# Mutating a Minibinder Against a RimJ/RimL Acetyltransferase

The starting design is a 63-residue minibinder with three helices and a short aromatic tail. Its target is a RimJ/RimL family protein N-acetyltransferase from Flavobacteriaceae.

Target sequence: MNFSIREATQADLIQIANYFTSKPNEYWLNMGVDPNKLPDKIKLLHILQEEFDKPIEDKQLFYIIWIVDGTAVGHSNINKIKYGQEAEIHLHLWDHENTKKGVGIPMLKLSIKRYFELFKLSKLFCEPYAKNIAPNVIIPKLGFEFMHAVRPNPVGWIHLDVELNSYVLTKEKFNSLKEFYSSSN

Starting binder: MASILSQFWDVYRDYRDRRNDGDDDDDVDDDAKRRYRRVRRQATDEELEIYLVFAFLQFYFFF

Computed backbone of the complex, before any changes:
């Protein structure tokens, strides 16, 4: 399989919005998301467009499109961006059939390298739902360190009242893994 | 002025950092709730909707 990434273009915003507004409620509940808090598509597109138009130093949201054999299959994004300091990473596959093809780690490696470079980050956070097994297995393989469990409830998130595992990857740790991040596997 | 979104994220980052440093008592959680309520009271309806969209975009998936 041939893996590549690209920064999202204006045309990609519609596909991203479709992903977030076209899944059944059960899909979101299994990820710990309250489906009653999902935005409508028009409002979501407006917000994505406004973020797309911002200069890099002002962005609070940034998307990378994942490409397998020339086909866009999903995206990664960061949010909670403090330029030059930190961000929080997220990822989504658009088609269930791609979840079993071992694409996650190669695409995350490419995306993480791009985020550290573009946003001059000193650290990157990832906070999966504690009961979601796959990210809690995959994220440590990328060099992230588990810090503590946290709860989103006090901060008004759209998640159900659930526990998240907080992981961090520092720039120093990322640099120490240069051979791992340079490999295609 | 600092955007309302940036103010919401500052509250969350401080909460997360205190929990990750081992401050895991109820006082950390209660302080975060008070600070979020204060920022929320100052937000317009439009600003709150923007915050909720960004909060929605932070969930995770499986491989």
């Amino acid at each position: 399989m041939n893996f590549s990434i690209r920064e999202a273009t204006q045309a990609d915003l519609i596909q991203i919005a479709n992903y977030f507004t076209s899944k059944p409620n059960e899909y979101w509940l299994n990820m710990g998301v309250d489906p009653n808090k999902l935005p409508d598509k028009i409002k979501l597109l407006h917000i994505l467009q406004e973020e797309f138009d911002k200069p890099i130093e002002d962005k609070q949201l940034f998307y990378i499109i994942w490409i397998v054999d020339g086909t866009a299959v999903g995206h990664s994004n960061i949010n909670k961006i403090k330029y030059g300091q930190e961000a929080e990473i997220h990822l989504h596959l658009w088609d269930h059939e791609n979840t079993k093809k071992g694409v996650g780690i190669p695409m995350l490696k490419l995306s993480i390298k791009r985020y550290f470079e573009l946003f001059k980050l000193s650290k990157l956070f990832c906070e999966p739902y504690a009961k979601n097994i796959a990210p809690n297995v995959i994220i440590p393989k990328l060099g992230f360190e588990f810090m503590h469990a946290v709860r989103p409830n006090p901060v008004g998130w759209i998640h159900l009242d659930v526990e998240l595992n907080s992981y961090v990857l520092t720039k120093e740790k990322f640099n120490s893994l240069k051979e791992f991040y340079s490999s295609s596997n | 002025m600092a955007s309302i979104l940036s103010q919401f994220w500052d509250v969350y980052r401080d909460y997360r950092d205190r929990r990750n440093d081992g401050d895991d008592d109820d006082d950390v959680d209660d302080d975060a709730k008070r600070r979020y309520r204060r920022v929320r009271r100052q937000a317009t309806d439009e600003e709150l909707e923007i915050y909720l969209v960004f909060a929605f975009l932070q969930f995770y998936f499986f491989f």

Binder helix 1 makes polar contacts with the target's K80, E86 and E127, while helix 2 touches the target loop carrying P154 and V155. Helix 3 rests on hydrophobic target residues, including F20, L44 and I47, and leads into the tail beside the target's H90.

All structures and binding outcomes here are computed, and none has been measured. Each design is built from, and compared with, the best so far, called the incumbent.

## Helix 3 and the polar face of helix 1

In this model, R19K with F54H appears to leave the binder better at binding the target. Binder position 19 trades a hydrogen bond to the backbone of target A149 for packing on V150. Binder H54 keeps the phenylalanine's contacts with target I47, E51 and L61, losing Q60. A more polar ring may suit a patch bordered by glutamate, although neither mutation is tested alone. This design becomes the incumbent.

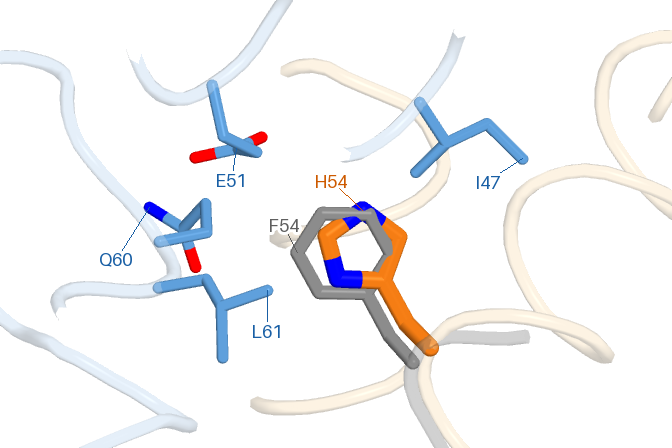
F54H beside target I47, E51, Q60 and L61, with the old side chain gray, the new one orange and target residues blue. In every panel, a dashed line is a polar contact in that particular model; some don't hold up in repeat predictions, and the text doesn't count them.

With D24W and H54I in place, predicted binding falls sharply. Binder D24 only grazes target H148, whereas H54 lies against target I47, E51 and L61. The variant cannot be placed reliably, so its contacts are unknown. Branched isoleucine may fit poorly where both flat rings fit, but the bulky tryptophan could equally be responsible. Neither mutation is kept.

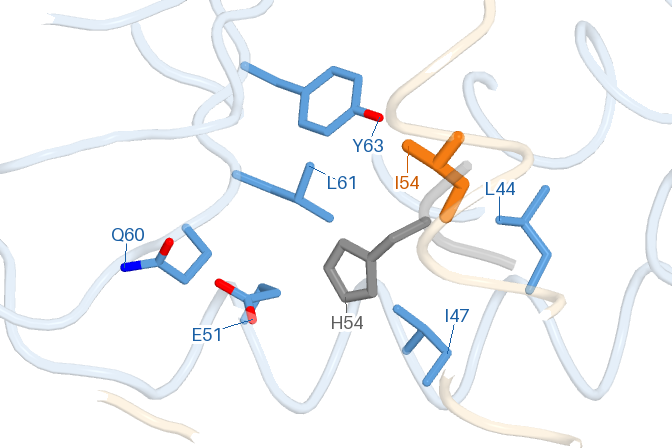
H54I with target L44, I47, E51, Q60, L61 and Y63.

Provided R13H and Q58E are present, the binder's hold on the target is expected to loosen greatly. Binder H13 retains a hydrogen bond to the backbone of target K80 and adds one to K82, but no longer packs on E86. Binder E58 loses the glutamine's hydrogen bond to target K80 and brings a negative charge near E88. That repulsion is a plausible cause, though the histidine may contribute. The incumbent stays.

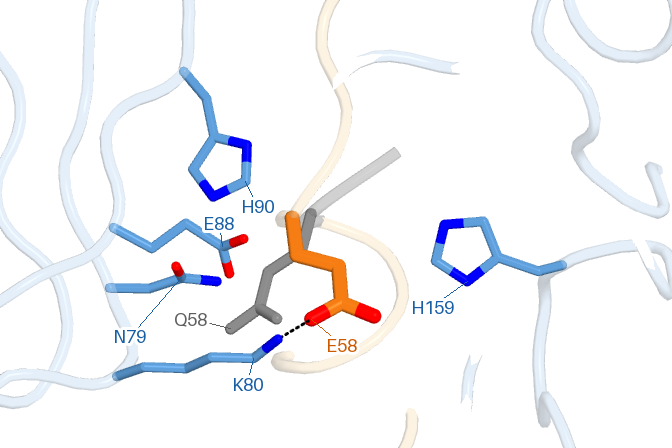
Q58E among target N79, K80, E88, H90 and H159.

The binder with R13Y and F59K should bind far less avidly than the incumbent. No dependable pose emerges. In the incumbent, binder R13 touches target K80, K82 and E86, and binder F59 packs on target M31, V33, I158 and L160. Placing a charge among those nonpolar side chains is probably costly, but the effect cannot be separated from losing the arginine. Both mutations are discarded.

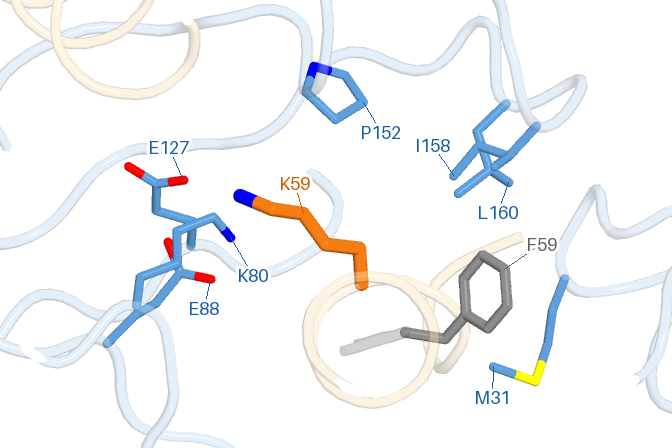
F59K, with the variant overlaid on the earlier design's pose, near target M31, K80, E88, E127, I158 and L160.

Swapping in D29F and Q58S is predicted to make a stronger binder. Binder D29 has no lasting target contact, whereas F29 packs on target R151 and P154, whose flat groups suit an aromatic ring. Binder S58 hydrogen-bonds to target N79 instead of K80, preserving the backbone bond to H90. Elsewhere, binder D10 gains a salt bridge to target K82, and binder N20 loses target M147 and S166. Either mutation could supply the gain, and both enter the incumbent.

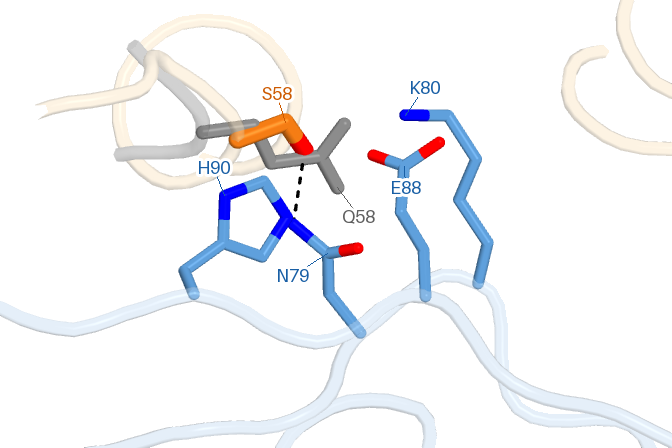
Q58S beside target N79, K80, E88 and H90.

The modelled complex with Y12R and R16Q is less tight than the incumbent's. Binder R12 forms a salt bridge with target E127, to which the tyrosine was already hydrogen-bonded, but also approaches the positive K80. Binder Q16 hydrogen-bonds to target E127 while giving up the arginine's salt bridge to E86 and packing on F125. The new charge pair apparently fails to repay these costs, and the mutations are dropped.

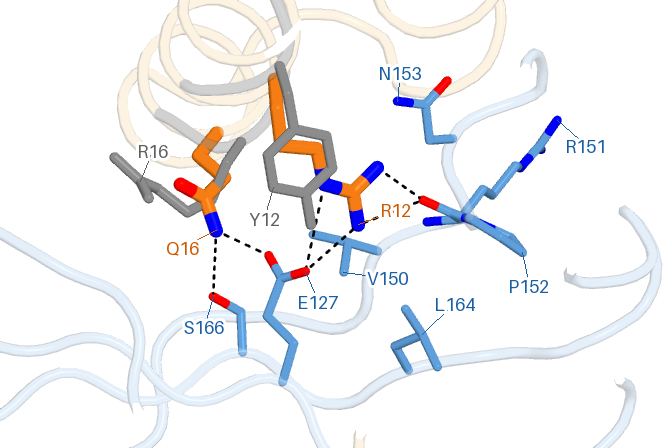
Y12R and R16Q with target E127, V150, R151, P152 and N153.

## The tail and the end of helix 3

In this model, F63K appears to leave the binder no better or worse at binding. The binder's terminal phenylalanine only brushes target T99, G104, A134 and I138, and the lysine only brushes H96. With so little packing at stake, the ring seems dispensable. The incumbent is unchanged.

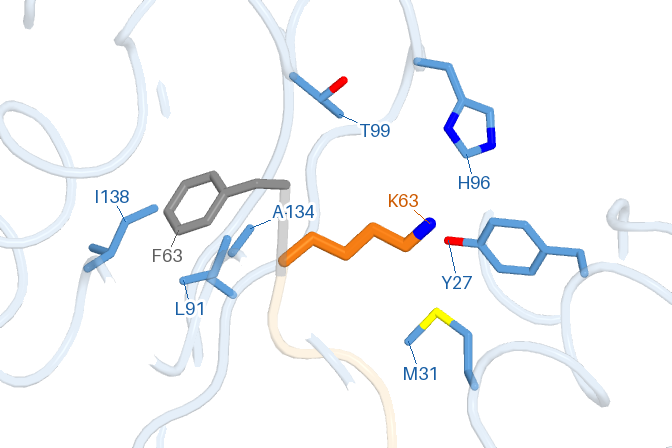
F63K with target H96, T99, A134 and I138.

With F29L and L57F in place, computed binding stays about level. Binder L29 keeps target P154 but loses R151, and binder D26 loses its salt bridge to that same arginine. Binder F57 retains target F20 and L44 and also reaches L48, L61 and Y63. The pocket appears to have room for a ring, though a gain there could be masking a loss at position 29. Neither mutation is carried forward.

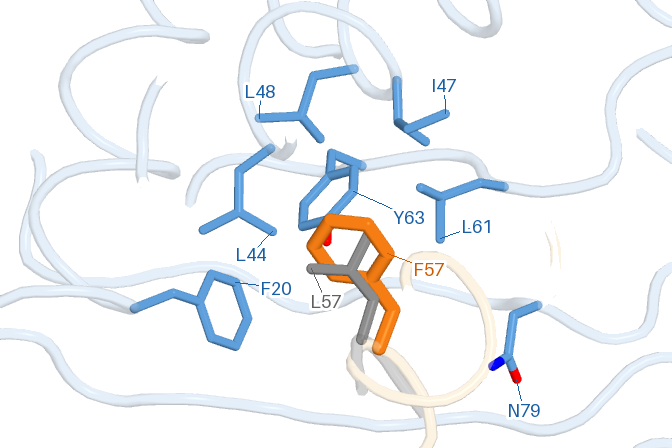
L57F among target F20, L44, L48, L61 and Y63.

Provided S58L is present, the binder's predicted hold loosens. Binder L58 packs on target N79, K80, H90 and W157 and keeps the backbone bond to H90, but cannot make the serine's hydrogen bond to N79. This single mutation suggests that a small hydrogen-bonding group suits these largely polar surroundings better than added hydrophobic bulk. Serine stays.

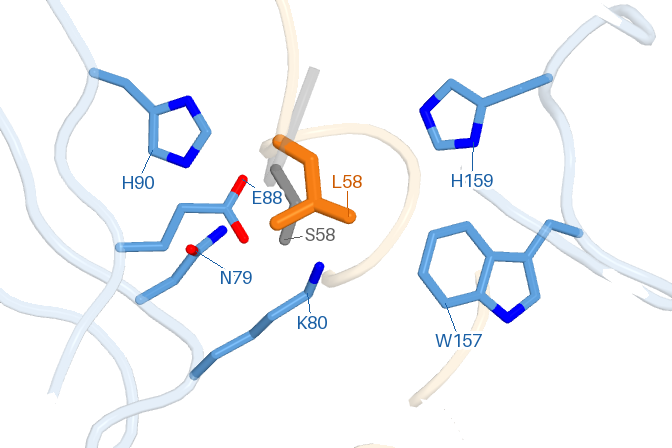
S58L beside target N79, K80, H90 and W157.

## Contacts around the target's H148–P154 stretch and H90

The binder with K19V should bind more avidly than the incumbent. Binder K19 has no persistent contact in the incumbent, while V19 packs on target H148 and V150. Its neighbor N20 also recovers packing on target M147 and a hydrogen bond to S166. A short nonpolar side chain probably settles on this strand more readily than a flexible, charged one. This design becomes the incumbent.

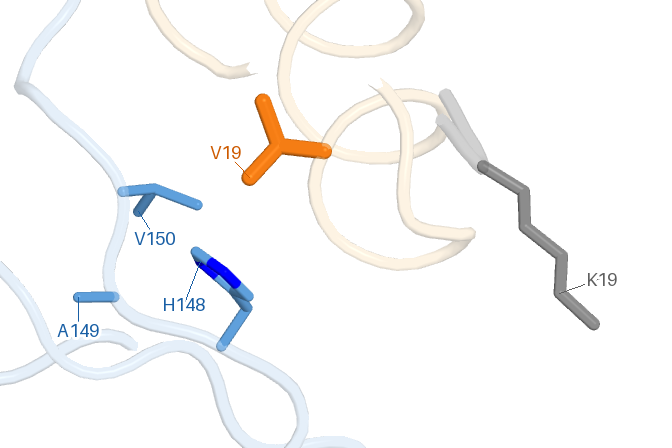
K19V, with the old binder overlaid on the new pose, beside target H148, A149 and V150.

Swapping in Y60E and F63K is expected to leave an about equally good binder. Binder position 60 exchanges packing on target H90 and P128 for a hydrogen bond to H90. Position 63 leaves target T99 and lightly touches H96, while binder F62 gains a backbone hydrogen bond to target N132. The new polar contacts may offset the lost packing. The incumbent remains.

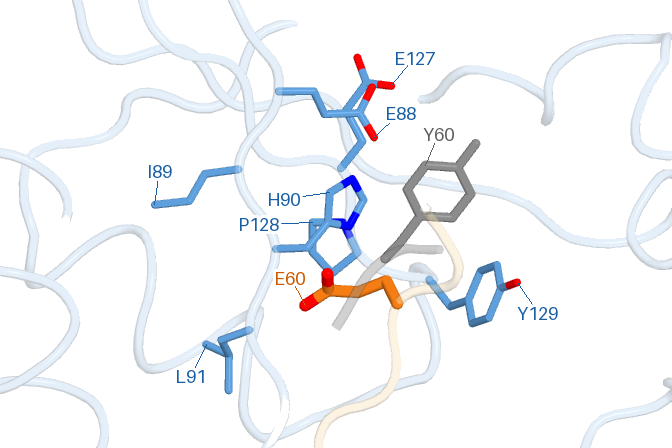
Y60E with target E88, H90, E127 and P128.

The complex with the A32K variant is predicted to be much less tight than the incumbent's. Binder A32 packs directly on target P154, and with lysine there, no trustworthy pose is found. A long, charged side chain likely cannot fit where a methyl group lets helix 2 approach the loop closely. Alanine is retained.

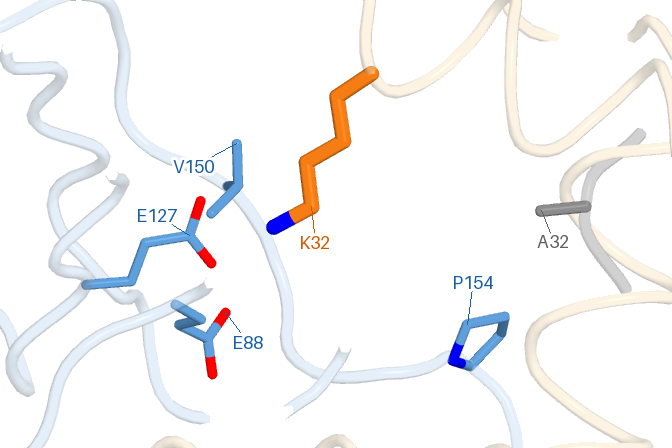
A32K, with the variant overlaid on the earlier design's pose, near target E88, E127, V150 and P154.

In this model, F29D with S58Q, which restores both starting residues, appears to leave the binder worse at binding. Binder position 29 loses its packing on target R151 and P154, and binder D25 and D26 lose their salt bridges to R151. Binder Q58 hydrogen-bonds to target K80 and H159 in place of N79 and H90. The reversal supports F29 and S58 as a pair without dividing the credit, and both stay.

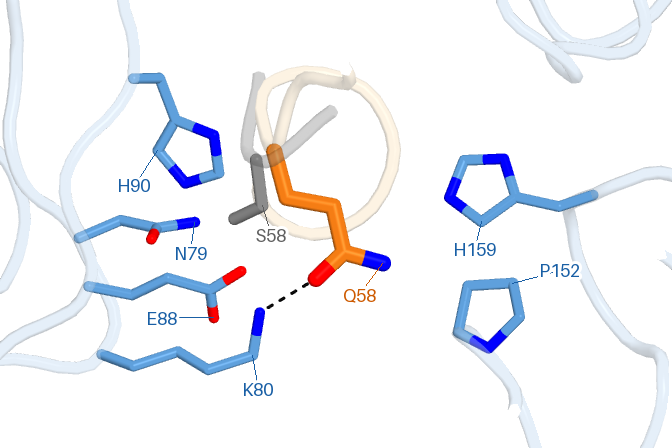
S58Q among target N79, K80, H90 and H159.

## Helix 3 packing and the aromatic tail

With I50T and V53L in place, predicted binding is essentially level. Binder T50 packs on target I47, as the isoleucine does. Binder L53 also keeps target I47, while trading L44 for P39 and K43. This surface seems to tolerate modest changes in size and polarity. The incumbent stands.

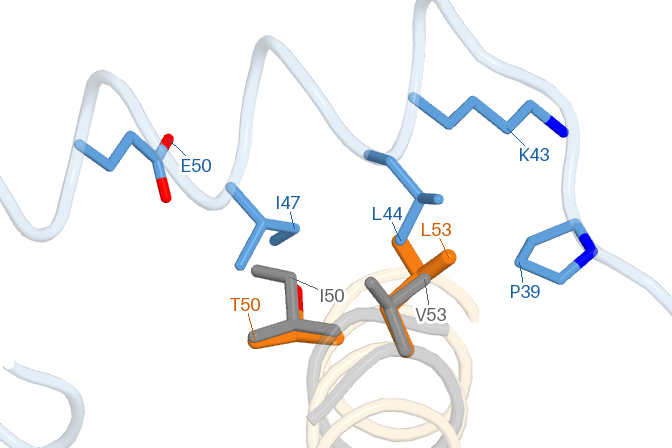
V53L and I50T against target P39, K43, L44 and I47.

Provided F61L is present, the binder's modelled grip stays about the same. Binder F61 packs on target M31, whereas L61 packs on target H90 and binder Y60 takes over the M31 contact. The tail seems able to redistribute its packing, so the ring is not essential. The mutation is not adopted.

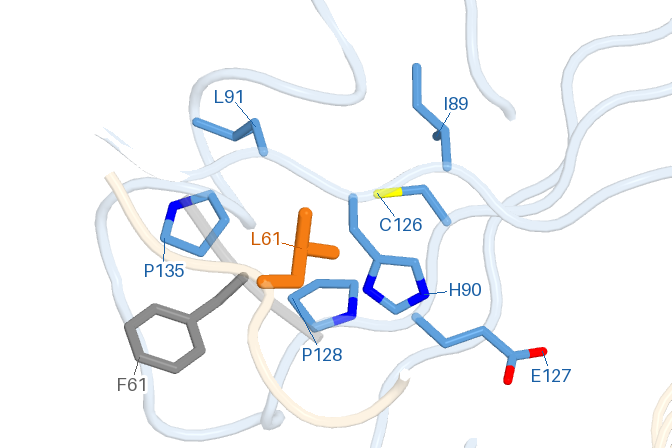
F61L with target I89, H90, L91 and P128.

## What the target asks of a binder

The best design overall carries R19V, D29F, F54H and Q58S. It is predicted to bind far better than the starting design, and its modelled interface is confident.

Final binder: MASILSQFWDVYRDYRDRVNDGDDDDDVFDDAKRRYRRVRRQATDEELEIYLVHAFLSFYFFF

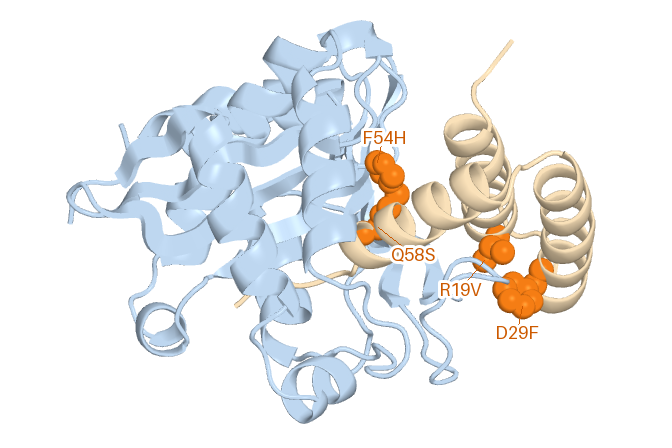
The final complex, with the target pale blue, the binder pale orange and side chains that differ from the start as orange spheres.

The predictions favor a hydrophobic core, with binder V53, F56 and L57 covering the target patch of F20, W28, L44 and I47, and H54 beside target E51. Along the target's H148–P154 stretch, they favor a compact nonpolar residue at binder position 19, a small one at 32, and a hydrophobic one at 29, where phenylalanine accompanies salt bridges from binder D25 and D26 to target R151. Binder position 58 does best with a small polar side chain that reaches target N79. On helix 1, the predictions favor keeping Y12, R13 and R16 against target K80, E86 and E127, although these residues change only in paired mutations.

The clearest substitutions to avoid are lysine at binder position 32 and leucine at 58. Glutamate at 58, lysine at 59, isoleucine at 54 and tryptophan at 24 are also suspect, but each appears only alongside another mutation. Binder positions 50, 53, 60, 61 and 63 accept the substitutions tried with little change in predicted binding.